# Substitutions in a minibinder designed against Alkalinema ferredoxin

The target is ferredoxin from an unclassified Alkalinema.

Target sequence: MATNYRVEILHQGQTHVIEVPDDRTILEVANEMGLDLPVSCTAGVCTTCAAKVMEGKVNQADNLGISAELQAEGYALLCVSYPCSNLKIETEKEETVYHLQFGQYQK

Starting minibinder: PSEAEEKKERLKQWIMLLVRLIKRHYRKRNRQLREARRRGDRRRARKLKRMARRPRKQIIQYYRLLLIMGGFSEEEEAKLKSELAEVEAQ

Structure prediction before any mutation:
Amino acid sequence: MATNYRVEILHQGQTHVIEVPDDRTILEVANEMGLDLPVSCTAGVCTTCAAKVMEGKVNQADNLGISAELQAEGYALLCVSYPCSNLKIETEKEETVYHLQFGQYQK
Amino acid sequence: PSEAEEKKERLKQWIMLLVRLIKRHYRKRNRQLREARRRGDRRRARKLKRMARRPRKQIIQYYRLLLIMGGFSEEEEAKLKSELAEVEAQ
């Protein structure tokens, strides 16, 4: 039996609350509920679905596109993230992640 | 090589892996888009078209980042530039 968690999502200035079972990804359920969150590869490689977990914990073992350091700071790929607790999440962190990972190598 | 140079090389290899994997998904999305258009499924085609644009942007960003980071042989650099040009041309 899957455990459902309350997931609060701040997306484009609006707060949404959904229930996500711990055996489904946050992105899958959010988009089934109509939030239309950014998605592309769904395989944890691209950072289109990047978000920041402000409260709580996720399991994102398949996250290849975000460094371990940034994952520890709360950055996540929602397409491969499963809730481990109730969550508060801010979406649309693709550009933020890019700058944090690679900004030192750019002008 | 210094520890900083070794970290930079590992990062370059990670980015190259990401580019390879993202390009695979980008090609898959483009094939799905062409199929949706052949079937006349306009809603699916619009969704797939939007989904394909973001990976293309990211692939271009990563190629440019690799070229800025440098440290490639002349052959490797030429290959990166050629692959970037192909993606830019679609």

All structures and binding outcomes here are computational predictions, not experimental measurements.

## 1. Met51Arg/Ala89Ser

In silico, the Met51Arg/Ala89Ser mutant's affinity is on par with the baseline, here the starting design. Position 51, in binder helix 2, hydrogen-bonds to target Ser40 through its backbone, which arginine does just as methionine does. Position 89, in helix 3, makes no stable target contact as either residue. Neither substitution is kept.

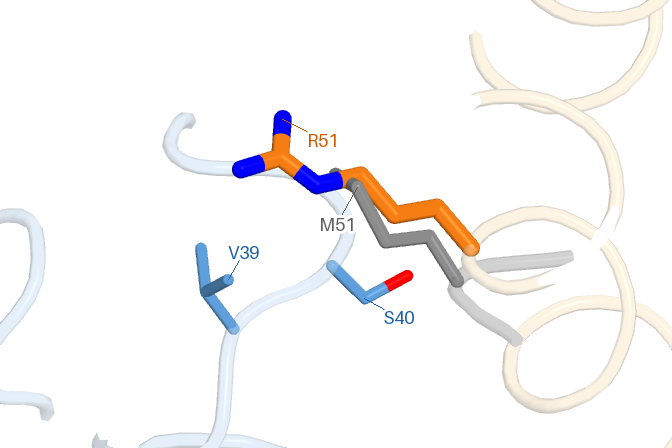
Met51Arg beside target Val39 and Ser40, with the old side chain gray, the new one orange and target residues blue. In every panel, a dashed line is a polar contact in that particular model; only those that persist from model to model count as bonds in the text.

## 2. Leu65Phe

The Leu65Phe mutant looks like a much worse binder in the model. In helix 2, Leu65 rests against target Phe102. Phenylalanine keeps that contact and reaches target Tyr105, but binder Lys8 and Met69 both lose their packing on that tyrosine. The larger ring may crowd out its neighbors, and leucine stays.

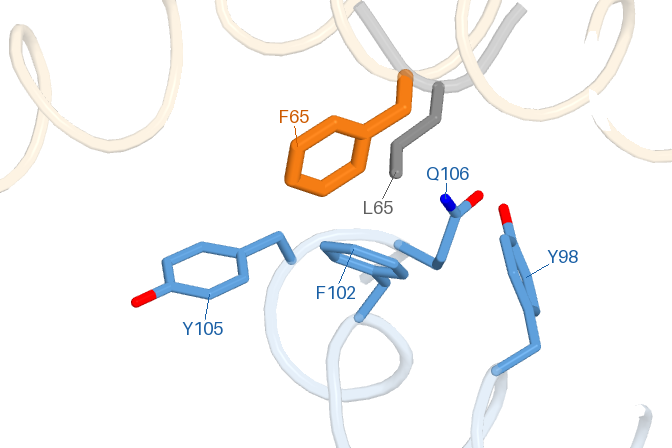
Leu65Phe with target Tyr98, Phe102, Tyr105 and Gln106.

## 3. Lys8Met

Versus the baseline, Lys8Met is predicted to bind about equally well. Both side chains lie against target Tyr105 from helix 1, suggesting that this contact needs a flexible hydrocarbon stretch more than a charge. Binder Leu11 loses contact with target Phe102, and the substitution is not adopted.

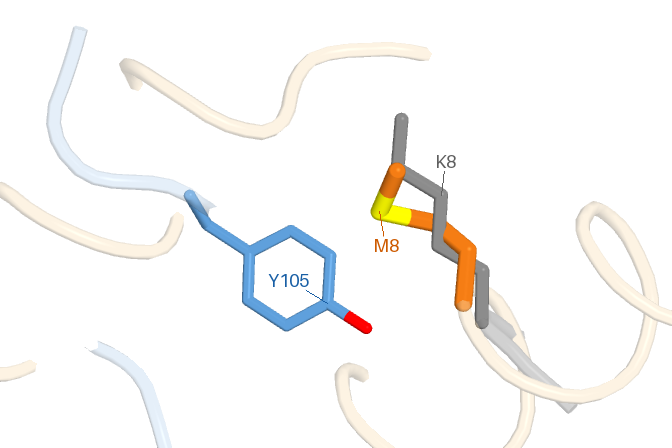
Lys8Met next to target Tyr105.

## 4. Gln58Leu

For Gln58Leu, the computed standing roughly matches the baseline. Gln58, in helix 2, touches target Cys46 and hydrogen-bonds to Thr47. Leucine gives up the hydrogen bond but packs on both Cys46 and Tyr98, while binder Gln61 gains a backbone hydrogen bond to that tyrosine. The gains and loss may cancel, and glutamine remains.

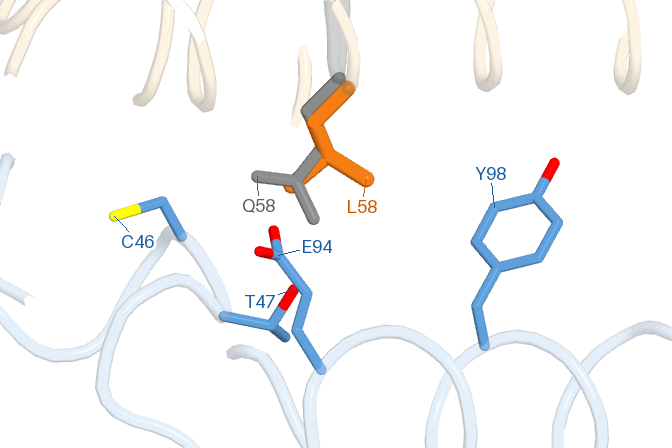
Gln58Leu among target Cys46, Thr47, Glu94 and Tyr98.

## 5. Arg29Tyr

Predicted binding with Arg29Tyr holds. Like arginine, tyrosine can donate a hydrogen bond, and it preserves the link from helix 1 to the backbone of target Ser40. Binder Pro55 no longer touches that serine, at no evident net cost. Arg29 is retained.

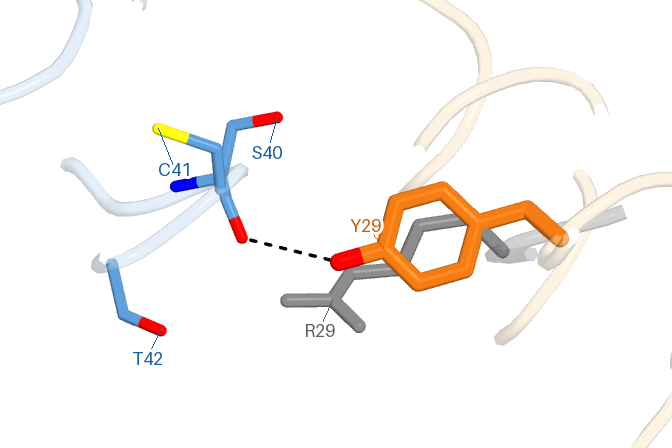
Arg29Tyr near target Ser40, Cys41 and Thr42.

## 6. Ile22Arg/Arg54Gln

In silico, the affinity of Ile22Arg/Arg54Gln declines sharply. Ile22, in helix 1, packs on target Val45 and Cys46; arginine still contacts both but brings a charge to a nonpolar patch. In helix 2, Arg54 lies against target Thr48, whereas glutamine only grazes Thr48 and Glu94. Binder Gln58 trades its packing on target Cys46 for a hydrogen bond to Glu94, and binder Leu65 reaches target Tyr105. Either substitution could be responsible, and both are discarded.

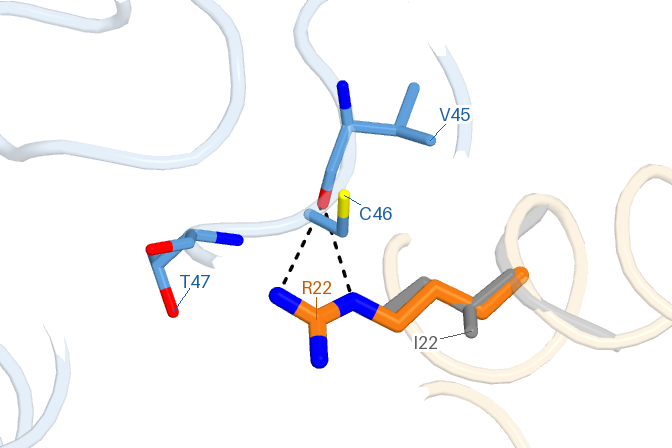
Ile22Arg with target Val45, Cys46 and Thr47.

## 7. Ile22His

Ile22His looks like a far weaker binder than the baseline in the prediction. Histidine also contacts target Val45 and Cys46, but binder Leu18 loses target Leu64 and Gly65, and binder Arg54 loses target Thr48. Binder Leu65 again picks up target Tyr105. This single substitution shows that position 22 is sensitive, probably because the patch suits a compact aliphatic side chain better than a polar one. Isoleucine stays.

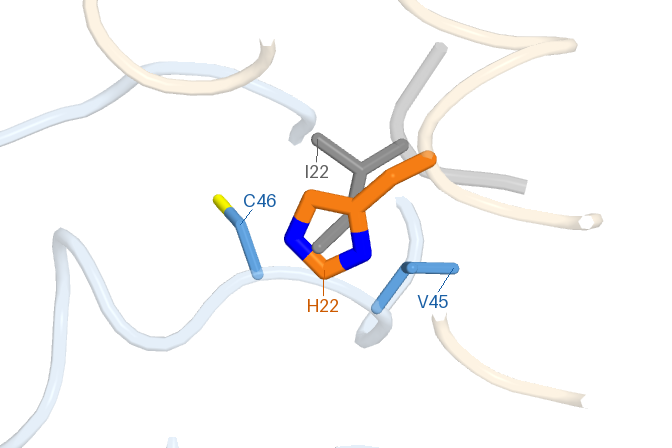
Ile22His against target Val45 and Cys46.

## 8. Leu11Asn/Gln61Arg

Versus the baseline, Leu11Asn/Gln61Arg is predicted to bind better. In helix 1, Leu11 packs on target Phe102 and Tyr105; asparagine lets go of Phe102 but both touches Tyr105 and hydrogen-bonds to it. In helix 2, arginine preserves the packing of Gln61 on target Tyr98, and its positive tip adds a salt bridge to Glu95. Either new polar interaction could contribute. This mutant becomes the baseline.

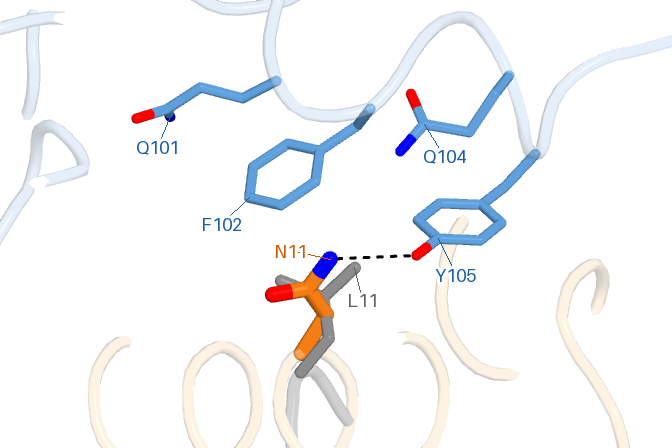
Leu11Asn with target Gln101, Phe102, Gln104 and Tyr105.

## 9. Pro55Leu

In the computed comparison, Pro55Leu outperforms the baseline. Pro55, in helix 2, touches only target Ser40, while leucine extends to Cys41 and Cys46 as well. Binder Arg29 gains hydrogen bonds to target Thr42 and the Cys41 backbone, and binder Met51 gains packing on target Val39. Leucine probably fills the space against this loop more completely, and removing a proline may also steady the helix. The substitution joins Asn11 and Arg61 in the baseline.

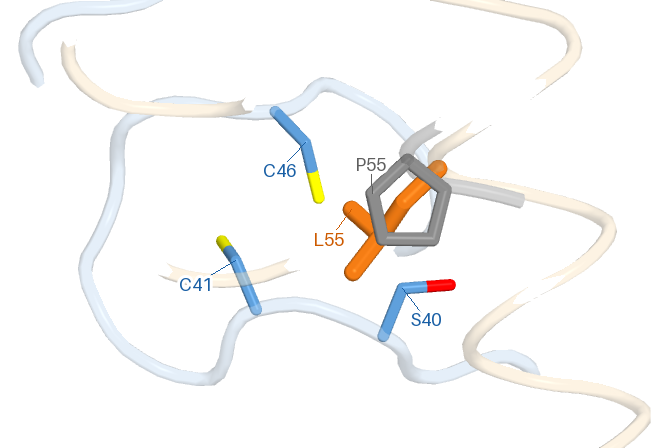
Pro55Leu beside target Ser40, Cys41 and Cys46.

## 10. Val19Ile/Arg61Gln

Modelled binding with Val19Ile/Arg61Gln is essentially unchanged. Position 19, in helix 1, has no persistent target contact before or after. Restoring Gln61 removes the salt bridge to target Glu95 but preserves packing on Tyr98. Binder Leu18 also loses target Gly65, and binder Arg54 loses a hydrogen bond to the target Val39 backbone. The salt bridge seems dispensable in this background, though the baseline stands.

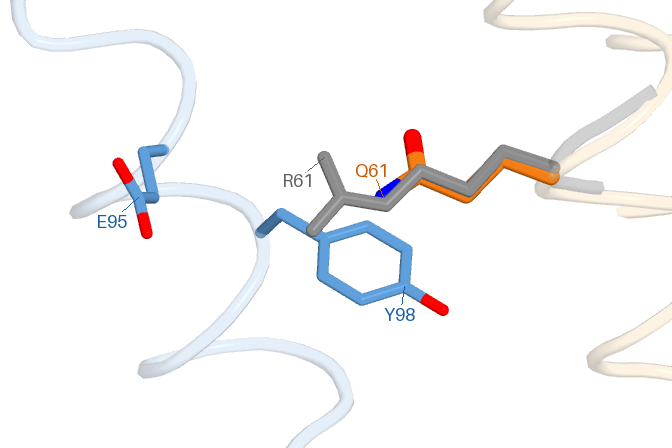
Arg61Gln with target Glu95 and Tyr98.

## 11. His25Phe/Arg50Tyr

In silico, the His25Phe/Arg50Tyr mutant is level with the baseline in affinity. In helix 1, phenylalanine keeps the packing of His25 on target Cys41 and Ala43 but cannot reproduce its hydrogen bond to the Cys41 backbone. Position 50, in helix 2, stays peripheral, brushing target Asp36 as arginine and Pro38 and Val39 as tyrosine.

Elsewhere, binder Arg54 swaps its bond to target Val39 for a salt bridge with Glu94, while the binder's Met51 backbone and Gln58 gain hydrogen bonds to target Ser40 and Thr48, respectively. These shifts may offset one another, and neither substitution is kept.

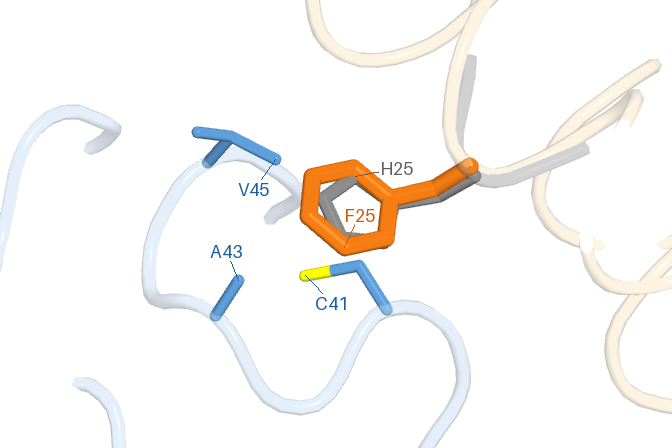
His25Phe near target Cys41, Ala43 and Val45.

## 12. Asn11Thr/Arg61Gln

The modelled Asn11Thr/Arg61Gln mutant looks like neither a better nor a worse binder. Threonine replaces the hydrogen bond to target Tyr105 with packing on Phe102 and Tyr105. Gln61 again touches target Tyr98 without bridging to Glu95, and binder Arg29 loses its bond to target Thr42. Both polar interactions introduced in mutant 8 are thus absent, so neither appears essential with Leu55 present. The baseline is unchanged.

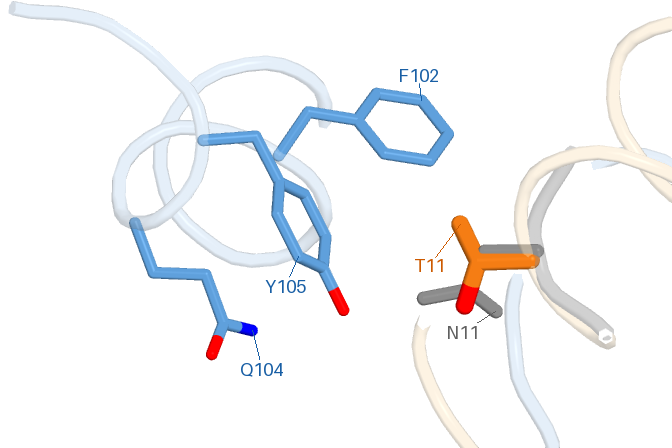
Asn11Thr with target Phe102, Gln104 and Tyr105.

## 13. Arg54Asn

Versus the baseline, Arg54Asn is expected to bind about as well. Arg54 now packs on target Pro38 and hydrogen-bonds to the Val39 backbone; the shorter asparagine only skims Val39, Ser40 and Thr48. Binder Gln58 also loses a hydrogen bond to target Thr47. This tolerance points to Ile22Arg as the likelier problem in mutant 6, although the background and replacement differ. Arg54 remains.

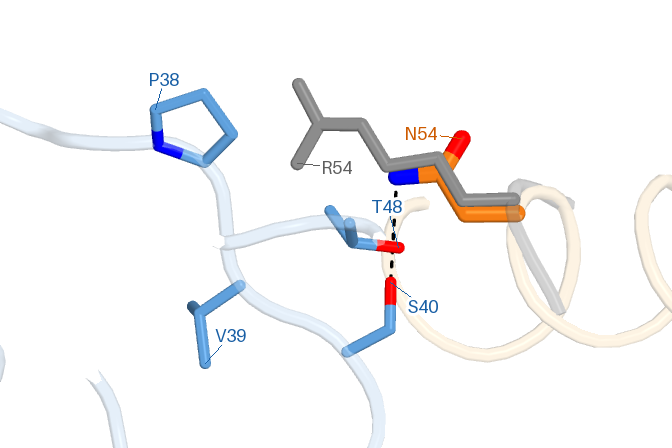
Arg54Asn among target Pro38, Val39, Ser40 and Thr48.

## 14. Met51Arg

The predicted standing of Met51Arg alone about matches the baseline. Both residues pack on target Val39 and Ser40, the aliphatic stem of arginine presumably standing in for methionine. The result agrees with mutant 1, and Met51 is retained.

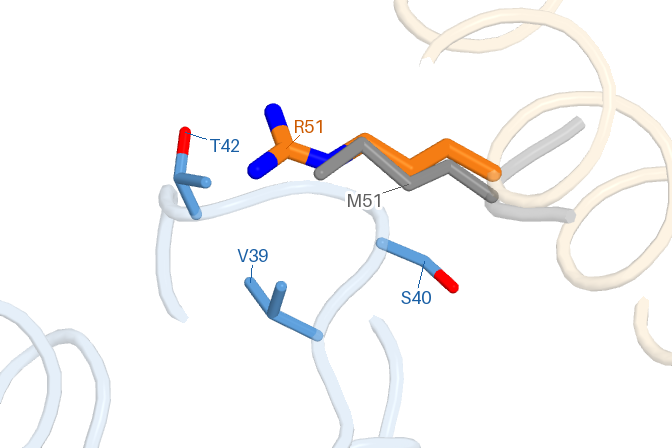
Met51Arg with target Val39, Ser40 and Thr42.

## 15. Arg61Phe/Met69Asp

Predicted binding with Arg61Phe/Met69Asp worsens greatly. Phe61 gives up the salt bridge to target Glu95 and packs on Phe102 as well as Tyr98. Asp69, in helix 2, still touches target Tyr105 but sets a carboxylate where methionine offered a nonpolar surface. The binder's Lys8, Leu18 and Leu55 lose target Tyr105, Gly65 and Cys41, respectively, while binder Gln58 gains a hydrogen bond to target Thr48.

Because Gln61 is tolerated, the missing salt bridge is an unlikely explanation. Crowding by Phe61 and the charge on Asp69 are both plausible but cannot be separated. Both substitutions are dropped.

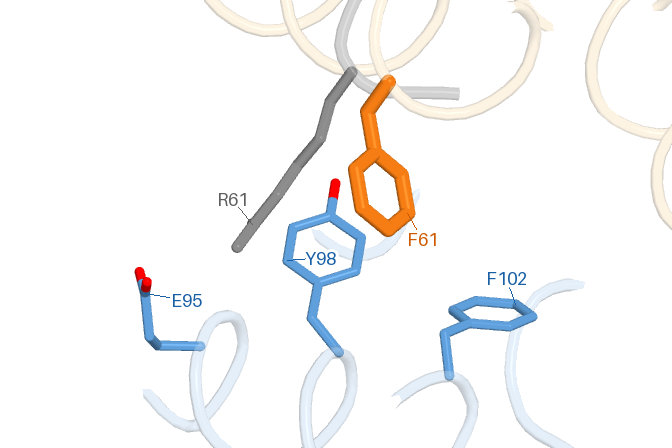
Arg61Phe with target Glu95, Tyr98 and Phe102.

## 16. Leu65Trp

In silico, the Leu65Trp mutant's affinity falls far below the baseline. Leucine packs on target Tyr98 and Phe102, whereas tryptophan shifts to Phe102 and Tyr105. The binder's Arg29, Arg54 and Leu55 lose their links to target Thr42, Val39 and Cys41, respectively. New contacts do not compensate: a binder Met51 backbone bond to target Ser40, binder Arg54 on target Thr48, and a salt bridge from binder Lys57 to target Glu95. As with phenylalanine, the ring is probably too bulky, and Leu65 stays.

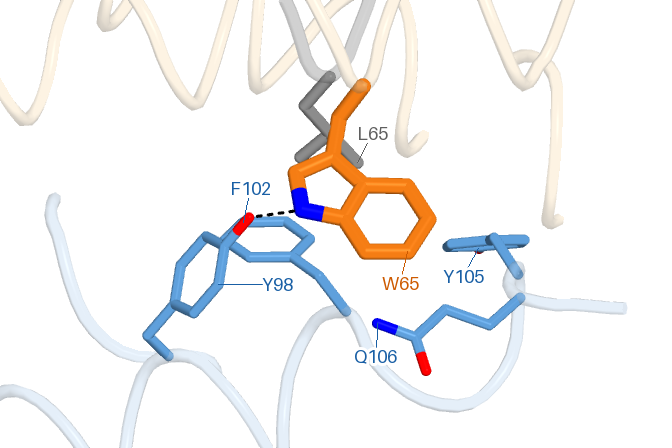
Leu65Trp among target Tyr98, Phe102, Tyr105 and Gln106.

## The final design and what the target favors

The best design is mutant 9, carrying Leu11Asn/Pro55Leu/Gln61Arg. It is predicted to bind far better than the starting design, and its interface is modelled with confidence.

Final minibinder: PSEAEEKKERNKQWIMLLVRLIKRHYRKRNRQLREARRRGDRRRARKLKRMARRLRKQIIRYYRLLLIMGGFSEEEEAKLKSELAEVEAQ

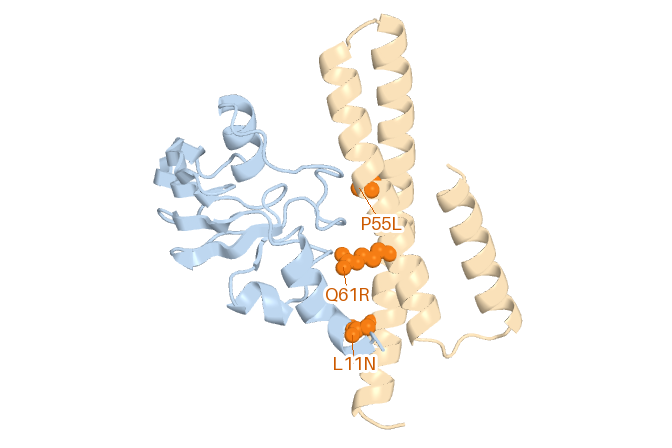
The final complex, with the target pale blue, the binder pale orange and side chains that differ from the start as orange spheres.

The predictions favor aliphatic side chains against the target loop around Cys41, Val45 and Cys46. Binder Ile22 and Leu55 have the clearest support, with Leu21 alongside. Binder His25, Arg29 and Gln58 add hydrogen bonds to this loop, but each tolerates the replacement tried, as do Met51 and Arg54.

The target's aromatic residues Tyr98, Phe102 and Tyr105 form a second patch, where the predictions favor leucine at binder position 65. Binder Ile15, Tyr62 and Met69 also pack here, and Trp14 and Leu18 reach the target loop at Leu64 and Gly65, though none of these five is varied alone. Binder Asn11 and Arg61 improve predicted binding as a pair, yet threonine and glutamine serve about as well once Leu55 is present.

The predictions argue against polar or charged residues at binder position 22, aromatic rings at position 65, and the combination of Phe61 with Asp69. Overall, they favor well-fitted nonpolar packing on both patches over any particular hydrogen bond or salt bridge.